Engineer: Which surface of the target does this 67-residue minibinder cover? The target is an integration host factor-like helix-two turn-helix domain-containing protein from an Actinomycetota bacterium.

Target: MASAPTTRKTRELLLAEASKLRGQISEMLAEIADEKFSLDDLLNRRQDQVLAQIYVVKVLEKFSKIGKVRAREGLDALHIAHKHRFGDLNAEQANVLLREFKQ

Starting binder: SIFEKMIEAFFSIVDKVEAYVNEAKKKAAHDGKEEEAEKLTSKLQKILEKNFRKFVQYIIQSDDDDD

Co-folded model of the target and the binder:
């Protein structure tokens, strides 16, 4: 059973933490959509706490030059799961992503 | 919000799991298997925590896609 999930206070804390994470991810994705970072920049810092938790497909699709369809097709071609966490990408995966989606 | 309601639905499932775990612990105590019951409880706590984290990620990131 989760850490003291039977208490009302513990569940309220878990909900608040989940809501905070939702906001942090939304903010990071908005910054990516605003072109504040290159893909190379993001890959080099892929282990940053919030970025690390975002699905690779969600990061890629926010680039206007990529979009939802190309992100998914490219990941399929590279045999990288769409819901692979960005922070779990190894160096080889990061390199092939950069080559596939350069600029 | 829908986000909060989905998380509360997860906790409703946890309530049912907890009820079954409590019954299993009663039977284990009756049979003198308290150590096995504690290991089960610890294992289930880890499973529920992992599933909660996966569930939160899913509902946060699932979509923007058209459904």
């Amino acid at each position: 059973m989760a850490s003291a999930p039977t208490t009302r206070k513990t569940r309220e804390l878990l909900l608040a933490e989940a809501s905070k994470l939702r906001g942090q991810i939304s903010e990071m994705l908005a910054e990516i959509a605003d072109e504040k970072f290159s893909l190379d920049d993001l890959l080099n810092r892929r282990q940053d706490q919030v970025l690390a938790q975002i699905y690779v497909v969600k990061v890629l699709e926010k680039f206007s030059k990529i979009g939802k369809v190309r992100a998914r097709e490219g990941l399929d071609a590279l045999h990288i799961a769409h819901k692979h966490r960005f922070g779990d990408l190894n160096a080889e995966q990061a390199n092939v992503l950069l080559r596939e989606f350069k600029q | 919000s829908i986000f909060e309601k989905m998380i509360e639905a997860f906790f409703s499932i946890v309530d049912k799991v907890e009820a079954y775990v409590n019954e299993a612990k009663k039977k284990a105590a009756h049979d003198g298997k308290e150590e096995e019951a504690e290991k089960l409880t610890s294992k289930l706590q880890k499973i529920l925590e992992k599933n909660f984290r996966k569930f939160v990620q899913y509902i946060i990131q699932s979509d923007d896609d058209d459904d």

Analyst: Its two helices lie along a target helix and reach a neighbouring loop. All structures and outcomes here are computed, with no measured affinities behind them.

Engineer: Binder Q61 hydrogen-bonds to the backbone of target Q53 and Y55 and rests against I54 and Y55. True or false: Q61N would outperform the start.

Analyst: False, they tie in predicted binding. Asparagine keeps those contacts, so a shorter amide seems sufficient. The start remains the working design, which changes only when a trial improves on it.

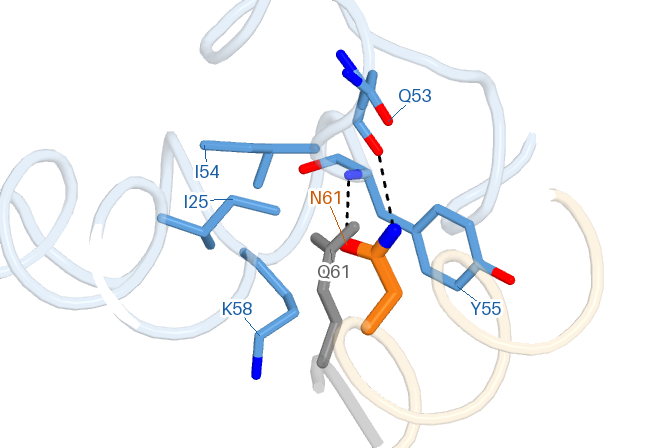
Q61N near target Q53, I54 and Y55, with the old side chain gray, the new orange and target residues blue. Throughout, dashed lines are the polar contacts of just the one model drawn; the discussion ignores those that don't recur across predictions.

Engineer: Which way does binding move if Q61W replaces that same amide?

Analyst: Sharply downward, in the prediction. No reliable pose emerges; tryptophan probably cannot fit and reproduce the backbone hydrogen bonds.

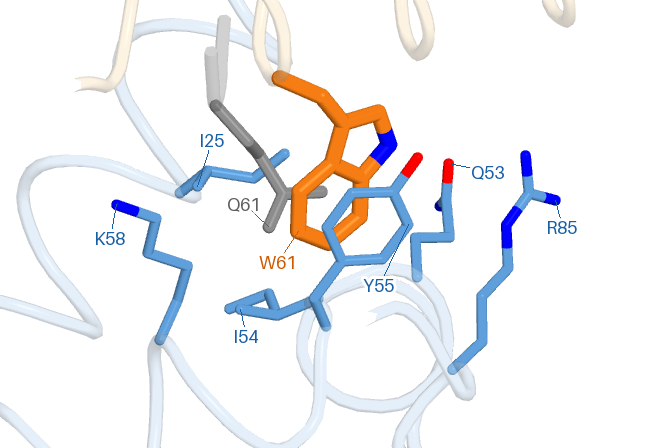
Q61W near target Q53, I54 and Y55.

Engineer: F3, in the binder's first helix, touches target A18, S19 and R22. Is the complex more or less stable with F3I?

Analyst: Much less stable, as modelled, with no dependable placement. Isoleucine may lack the ring's reach.

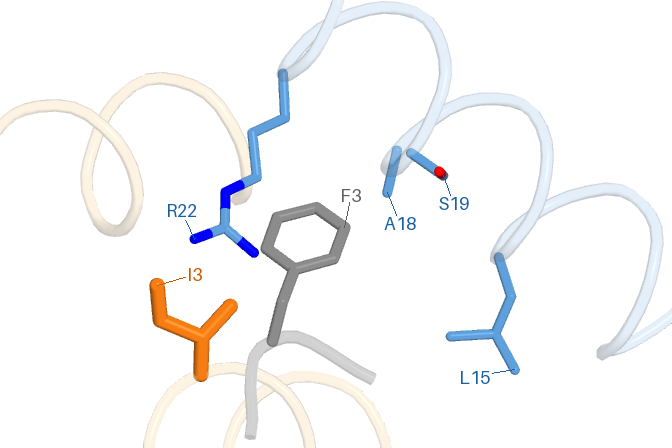
F3I near target A18, S19 and R22.

Engineer: Binder Q57 hydrogen-bonds to target Q53, binder Q61 holds the target backbone, and binder D64 lies near target E61. Would Q57E, Q61E and D64E hold more firmly?

Analyst: No, the predicted hold is far weaker and the pose uncertain. Added negative charge and lost hydrogen-bond donors could both contribute.

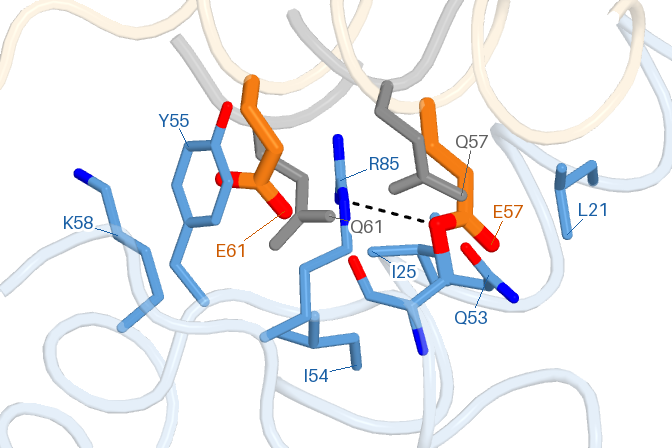
Q61E and Q57E near target Q53, I54 and Y55.

Engineer: Binder S1 has no steady partner, while F11 touches target R11 and L14. True or false: S1D and F11W, with Q61N at the backbone site, would outperform the working design.

Analyst: True, predicted binding improves, and all three carry forward. D1 forms a salt bridge with target R22, while W11 and binder E18 gain contact with target T6. Since Q61N alone ties, the new charge or larger ring probably helps.

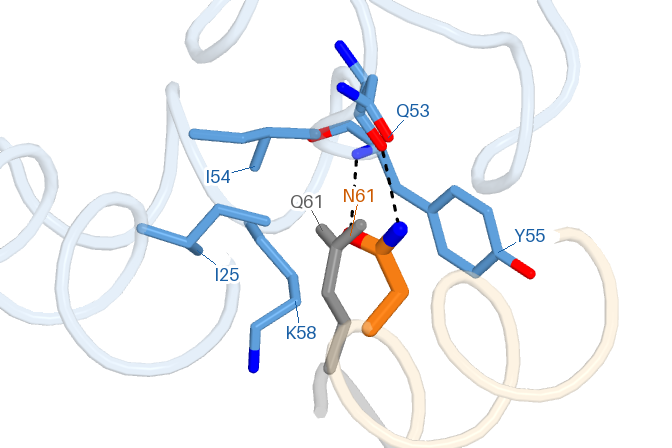
Q61N near target Q53, I54 and Y55.

Engineer: On the binder's second helix, T41 touches target P5, F52 meets target L14 and A18, and Q57 bonds to target Q53. Which way does binding go with T41V, F52M and Q57N?

Analyst: Steeply downward, by prediction, without a convincing pose. Losing aromatic packing may matter, but the substitutions cannot be separated.

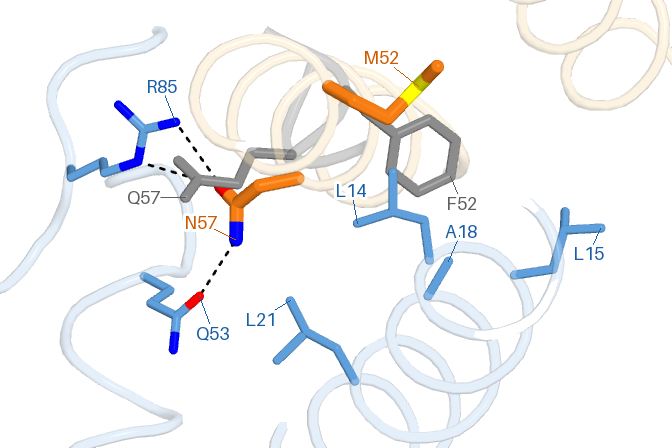
Q57N and F52M near target L14, A18 and Q53.

Engineer: Binder F3 now rests on target A18 and R22. More or less stable with F3Q?

Analyst: The computed complex is far less stable and has no settled arrangement. Together with the isoleucine trial, this suggests the site prefers a broad hydrophobic ring.

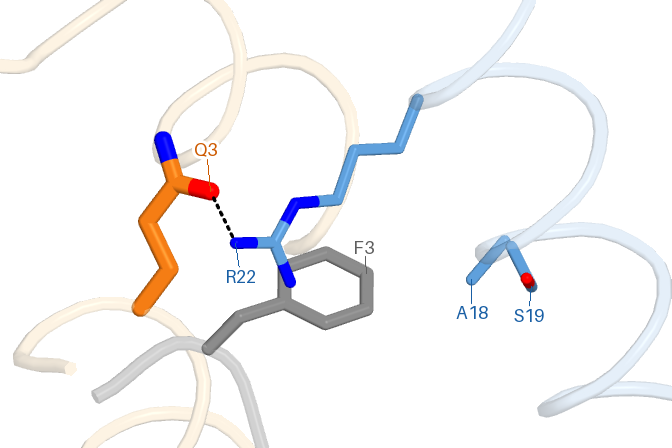
F3Q near target A18, S19 and R22.

Engineer: Binder L48 touches target T6, R53 pairs with target E17, and N61 bonds to the target backbone. Would L48F, R53M and N61L grip more firmly?

Analyst: No, a much looser grip is expected. All three still touch the target, but the salt bridge and backbone hydrogen bonds vanish. Nonpolar contact apparently cannot replace them.

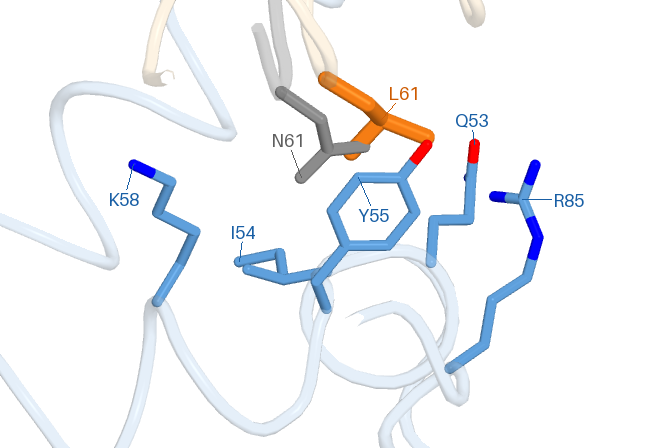
N61L near target Q53, I54 and Y55.

Engineer: Binder Y58 only grazes target Y55. True or false: Y58N, with L48Y and N61F at the sites just described, would beat the working design.

Analyst: False, it is predicted to fall far behind, with no trustworthy pose. Losing the amide at binder position 61 is again a plausible cause.

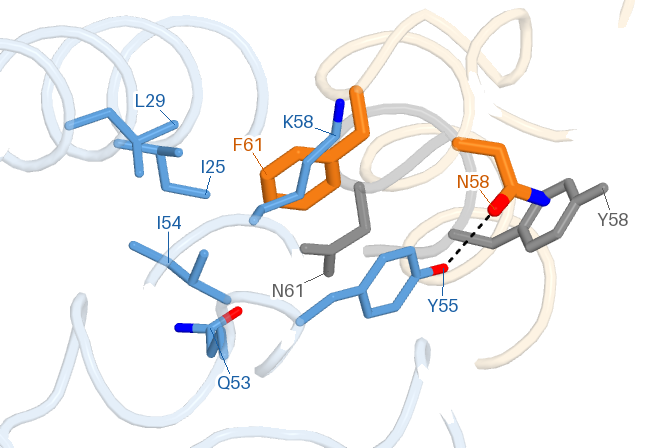
N61F and Y58N near target Q53, I54 and Y55.

Engineer: N22, in the binder's first helix, has no lasting target contact. In which direction does N22M move binding?

Analyst: Upward: predicted binding improves, and N22M joins the working design. Methionine lies against target A2, S3 and A4, so its flexible nonpolar chain probably helps secure the target's N-terminal tail.

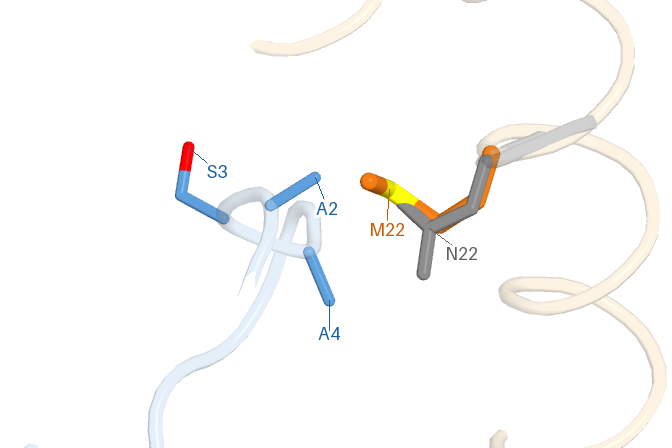
N22M near target A2, S3 and A4.

Engineer: D66, in the binder's tail, brushes target K68. Is the complex more or less stable with D66N?

Analyst: About equally stable in the model, so it is not kept. Contact stays marginal, suggesting this charge contributes little.

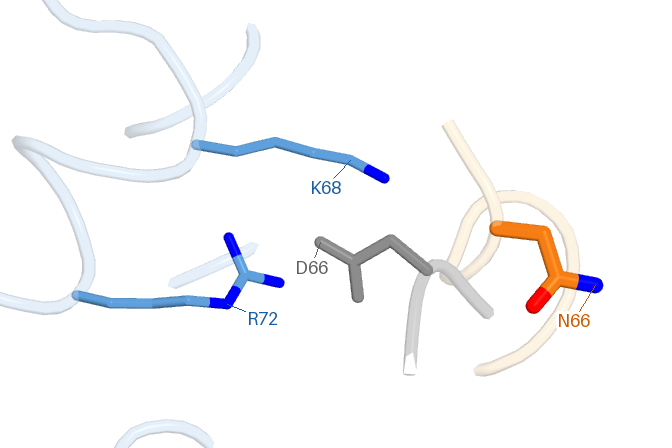
D66N near target K68 and R72.

Engineer: Binder D67 has no regular partner. Would D67Q hold the target more firmly?

Analyst: No, about as firmly, by prediction, and D67 stays. Glutamine finds no partner either, and a new contact between binder E49 and target T10 brings no evident benefit.

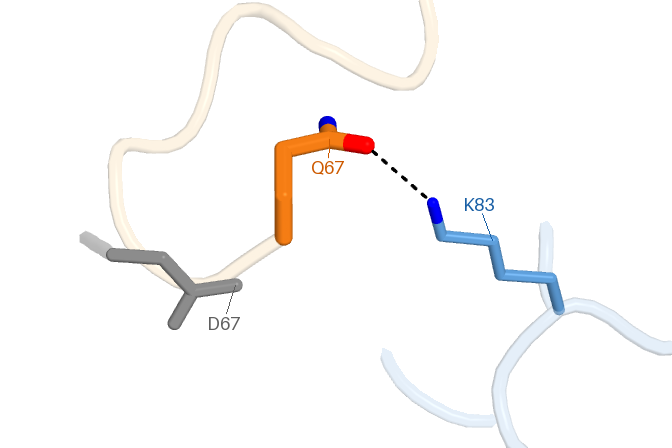
D67Q near target K83, with the old binder laid onto the new pose.

Engineer: Binder Q45 touches target P5, Q57 bonds to target Q53, and D66 skims target K68. True or false: Q45K, Q57L and D66N would outperform the working design.

Analyst: True, modelled binding improves, and all three are kept. K45 retains target P5, N66 brushes target K58 and K62, and L57 trades a hydrogen bond for packing that spans target L21 and Q53. That hydrophobic contact may explain the gain, though no trial isolates it.

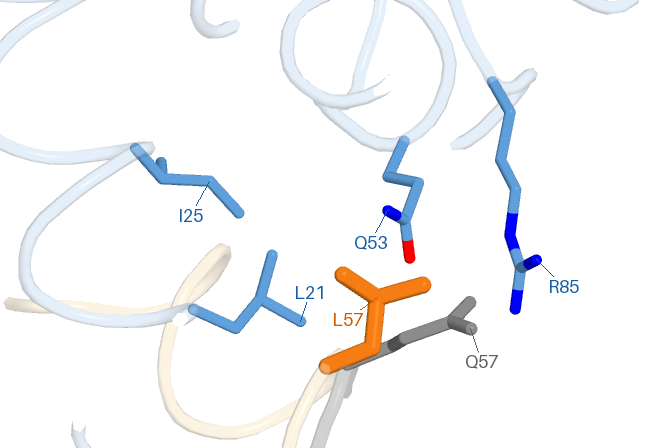
Q57L near target L21 and Q53.

Engineer: Binder E18 touches target P5, hydrogen-bonds to T6 and pairs with R11. Binder E49 grazes target T10 and L14, and L57 meets target L21 and Q53. Which direction for E18M, E49M and L57M?

Analyst: Predicted binding drops steeply. The pose shifts, with M18 on target T6, M49 on target P5 and L14, and M57 adding target I25. The extra packing seemingly cannot offset E18's lost polar bonds.

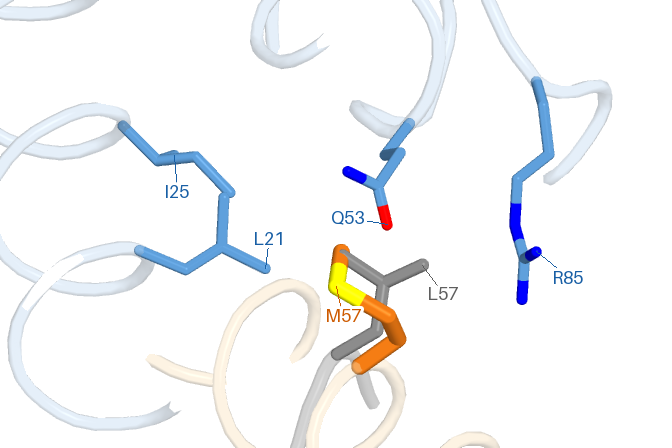
L57M near target L21, I25 and Q53.

Engineer: Binder V14 lightly touches target T6 and R11, as Y58 does target Y55 and K83. More or less stable with V14I and Y58W, plus E18A at that polar site?

Analyst: Far less stable, as computed. I14 and W58 stay peripheral, while A18 only skims target P5. Losing the glutamate's bonds is again the likeliest reason.

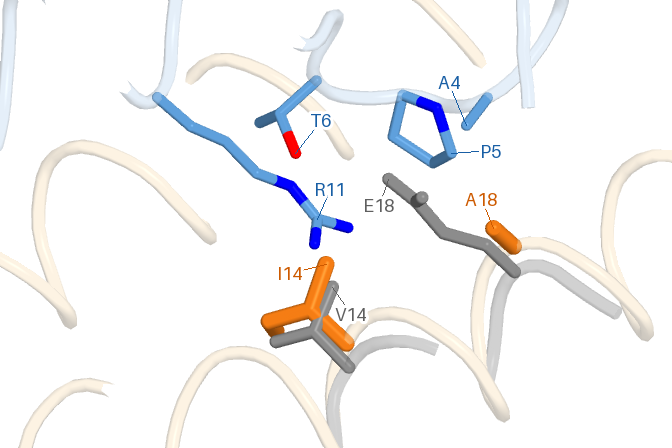
E18A and V14I near target P5, T6 and R11.

Engineer: Binder V56 sits on target A18, while E49 and N61 keep the contacts described. Would E49H, V56I and N61W hold more firmly?

Analyst: No, far less firmly, according to the prediction, and no clear pose forms. Tryptophan at position 61 is damaging alone in the starting binder, so it may be enough here.

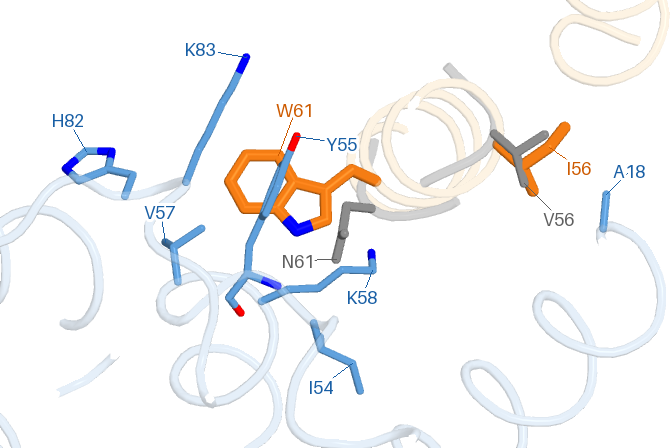
N61W and V56I near target A18, I54 and Y55, with the variant laid onto the earlier design's pose.

Engineer: Binder I7 touches target L15, L48 meets target T6, and N66 brushes target K58 and K62. True or false: I7M, L48F and N66H would bind better.

Analyst: False, much worse binding is expected. M7 keeps target L15, F48 adds target P5, and H66 has no steady partner. Binder W11 loses target T6, perhaps through crowding by F48, but the contacts do not clearly explain so large a drop.

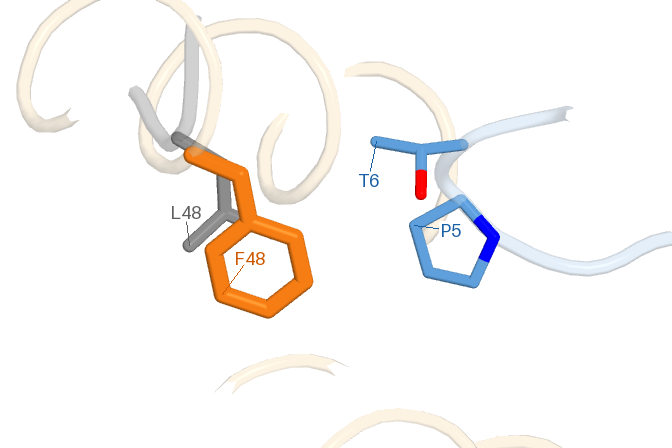
L48F near target P5 and T6.

Engineer: Binder V14 sits at the edge of target T6 and R11. Which way does V14D move binding?

Analyst: Strongly downward, in the model. D14 gains a salt bridge to target R11, but binder E18 loses target T6 and M22 loses target S3. The added carboxylate may displace the nearby glutamate.

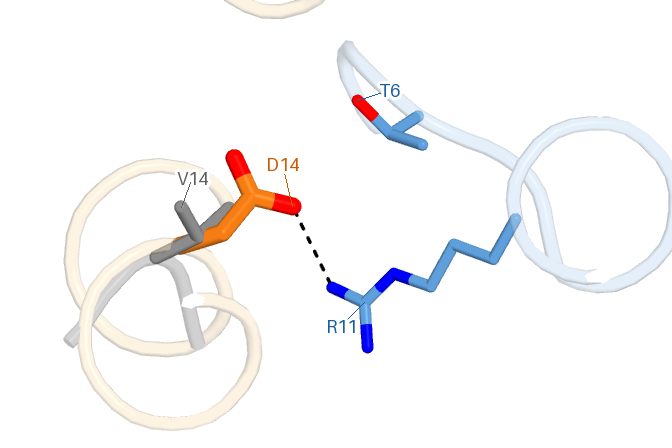
V14D near target T6 and R11.

Engineer: Which design is best overall?

Analyst: The one carrying S1D, F11W, N22M, Q45K, Q57L, Q61N and D66N. It is predicted to bind far better than the start, with a confidently modelled interface.

Final binder: DIFEKMIEAFWSIVDKVEAYVMEAKKKAAHDGKEEEAEKLTSKLKKILEKNFRKFVLYIINSDDDND

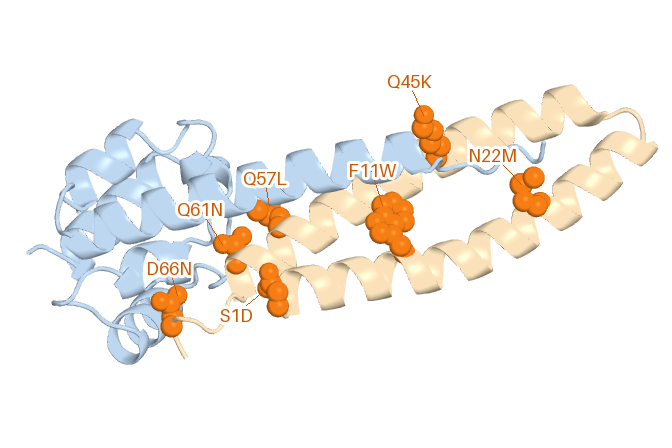
The final complex, with the target pale blue, the binder pale orange and side chains changed from the start as orange spheres.

Engineer: What does this target want from a binder?

Analyst: The predictions favor a hydrophobic face along the target helix, made of binder F3, I7, W11, F52, V56, L57 and I60, with the clearest evidence for the ring at position 3. Around it, binder D1, D15 and R53 pair with target R22, R11 and E17, respectively.

At one end they favor a small amide, glutamine or asparagine, at binder position 61 to bond to the target backbone. At the other they favor methionine at 22 against the target's tail, and probably glutamate at 18 linking target T6 and R11.

They disfavor tryptophan at binder position 61, isoleucine or glutamine at 3, and aspartate at 14. Aromatic rings at 48 are suspect, though seen only alongside other substitutions. Removing a single charge at 66 or 67 makes little predicted difference.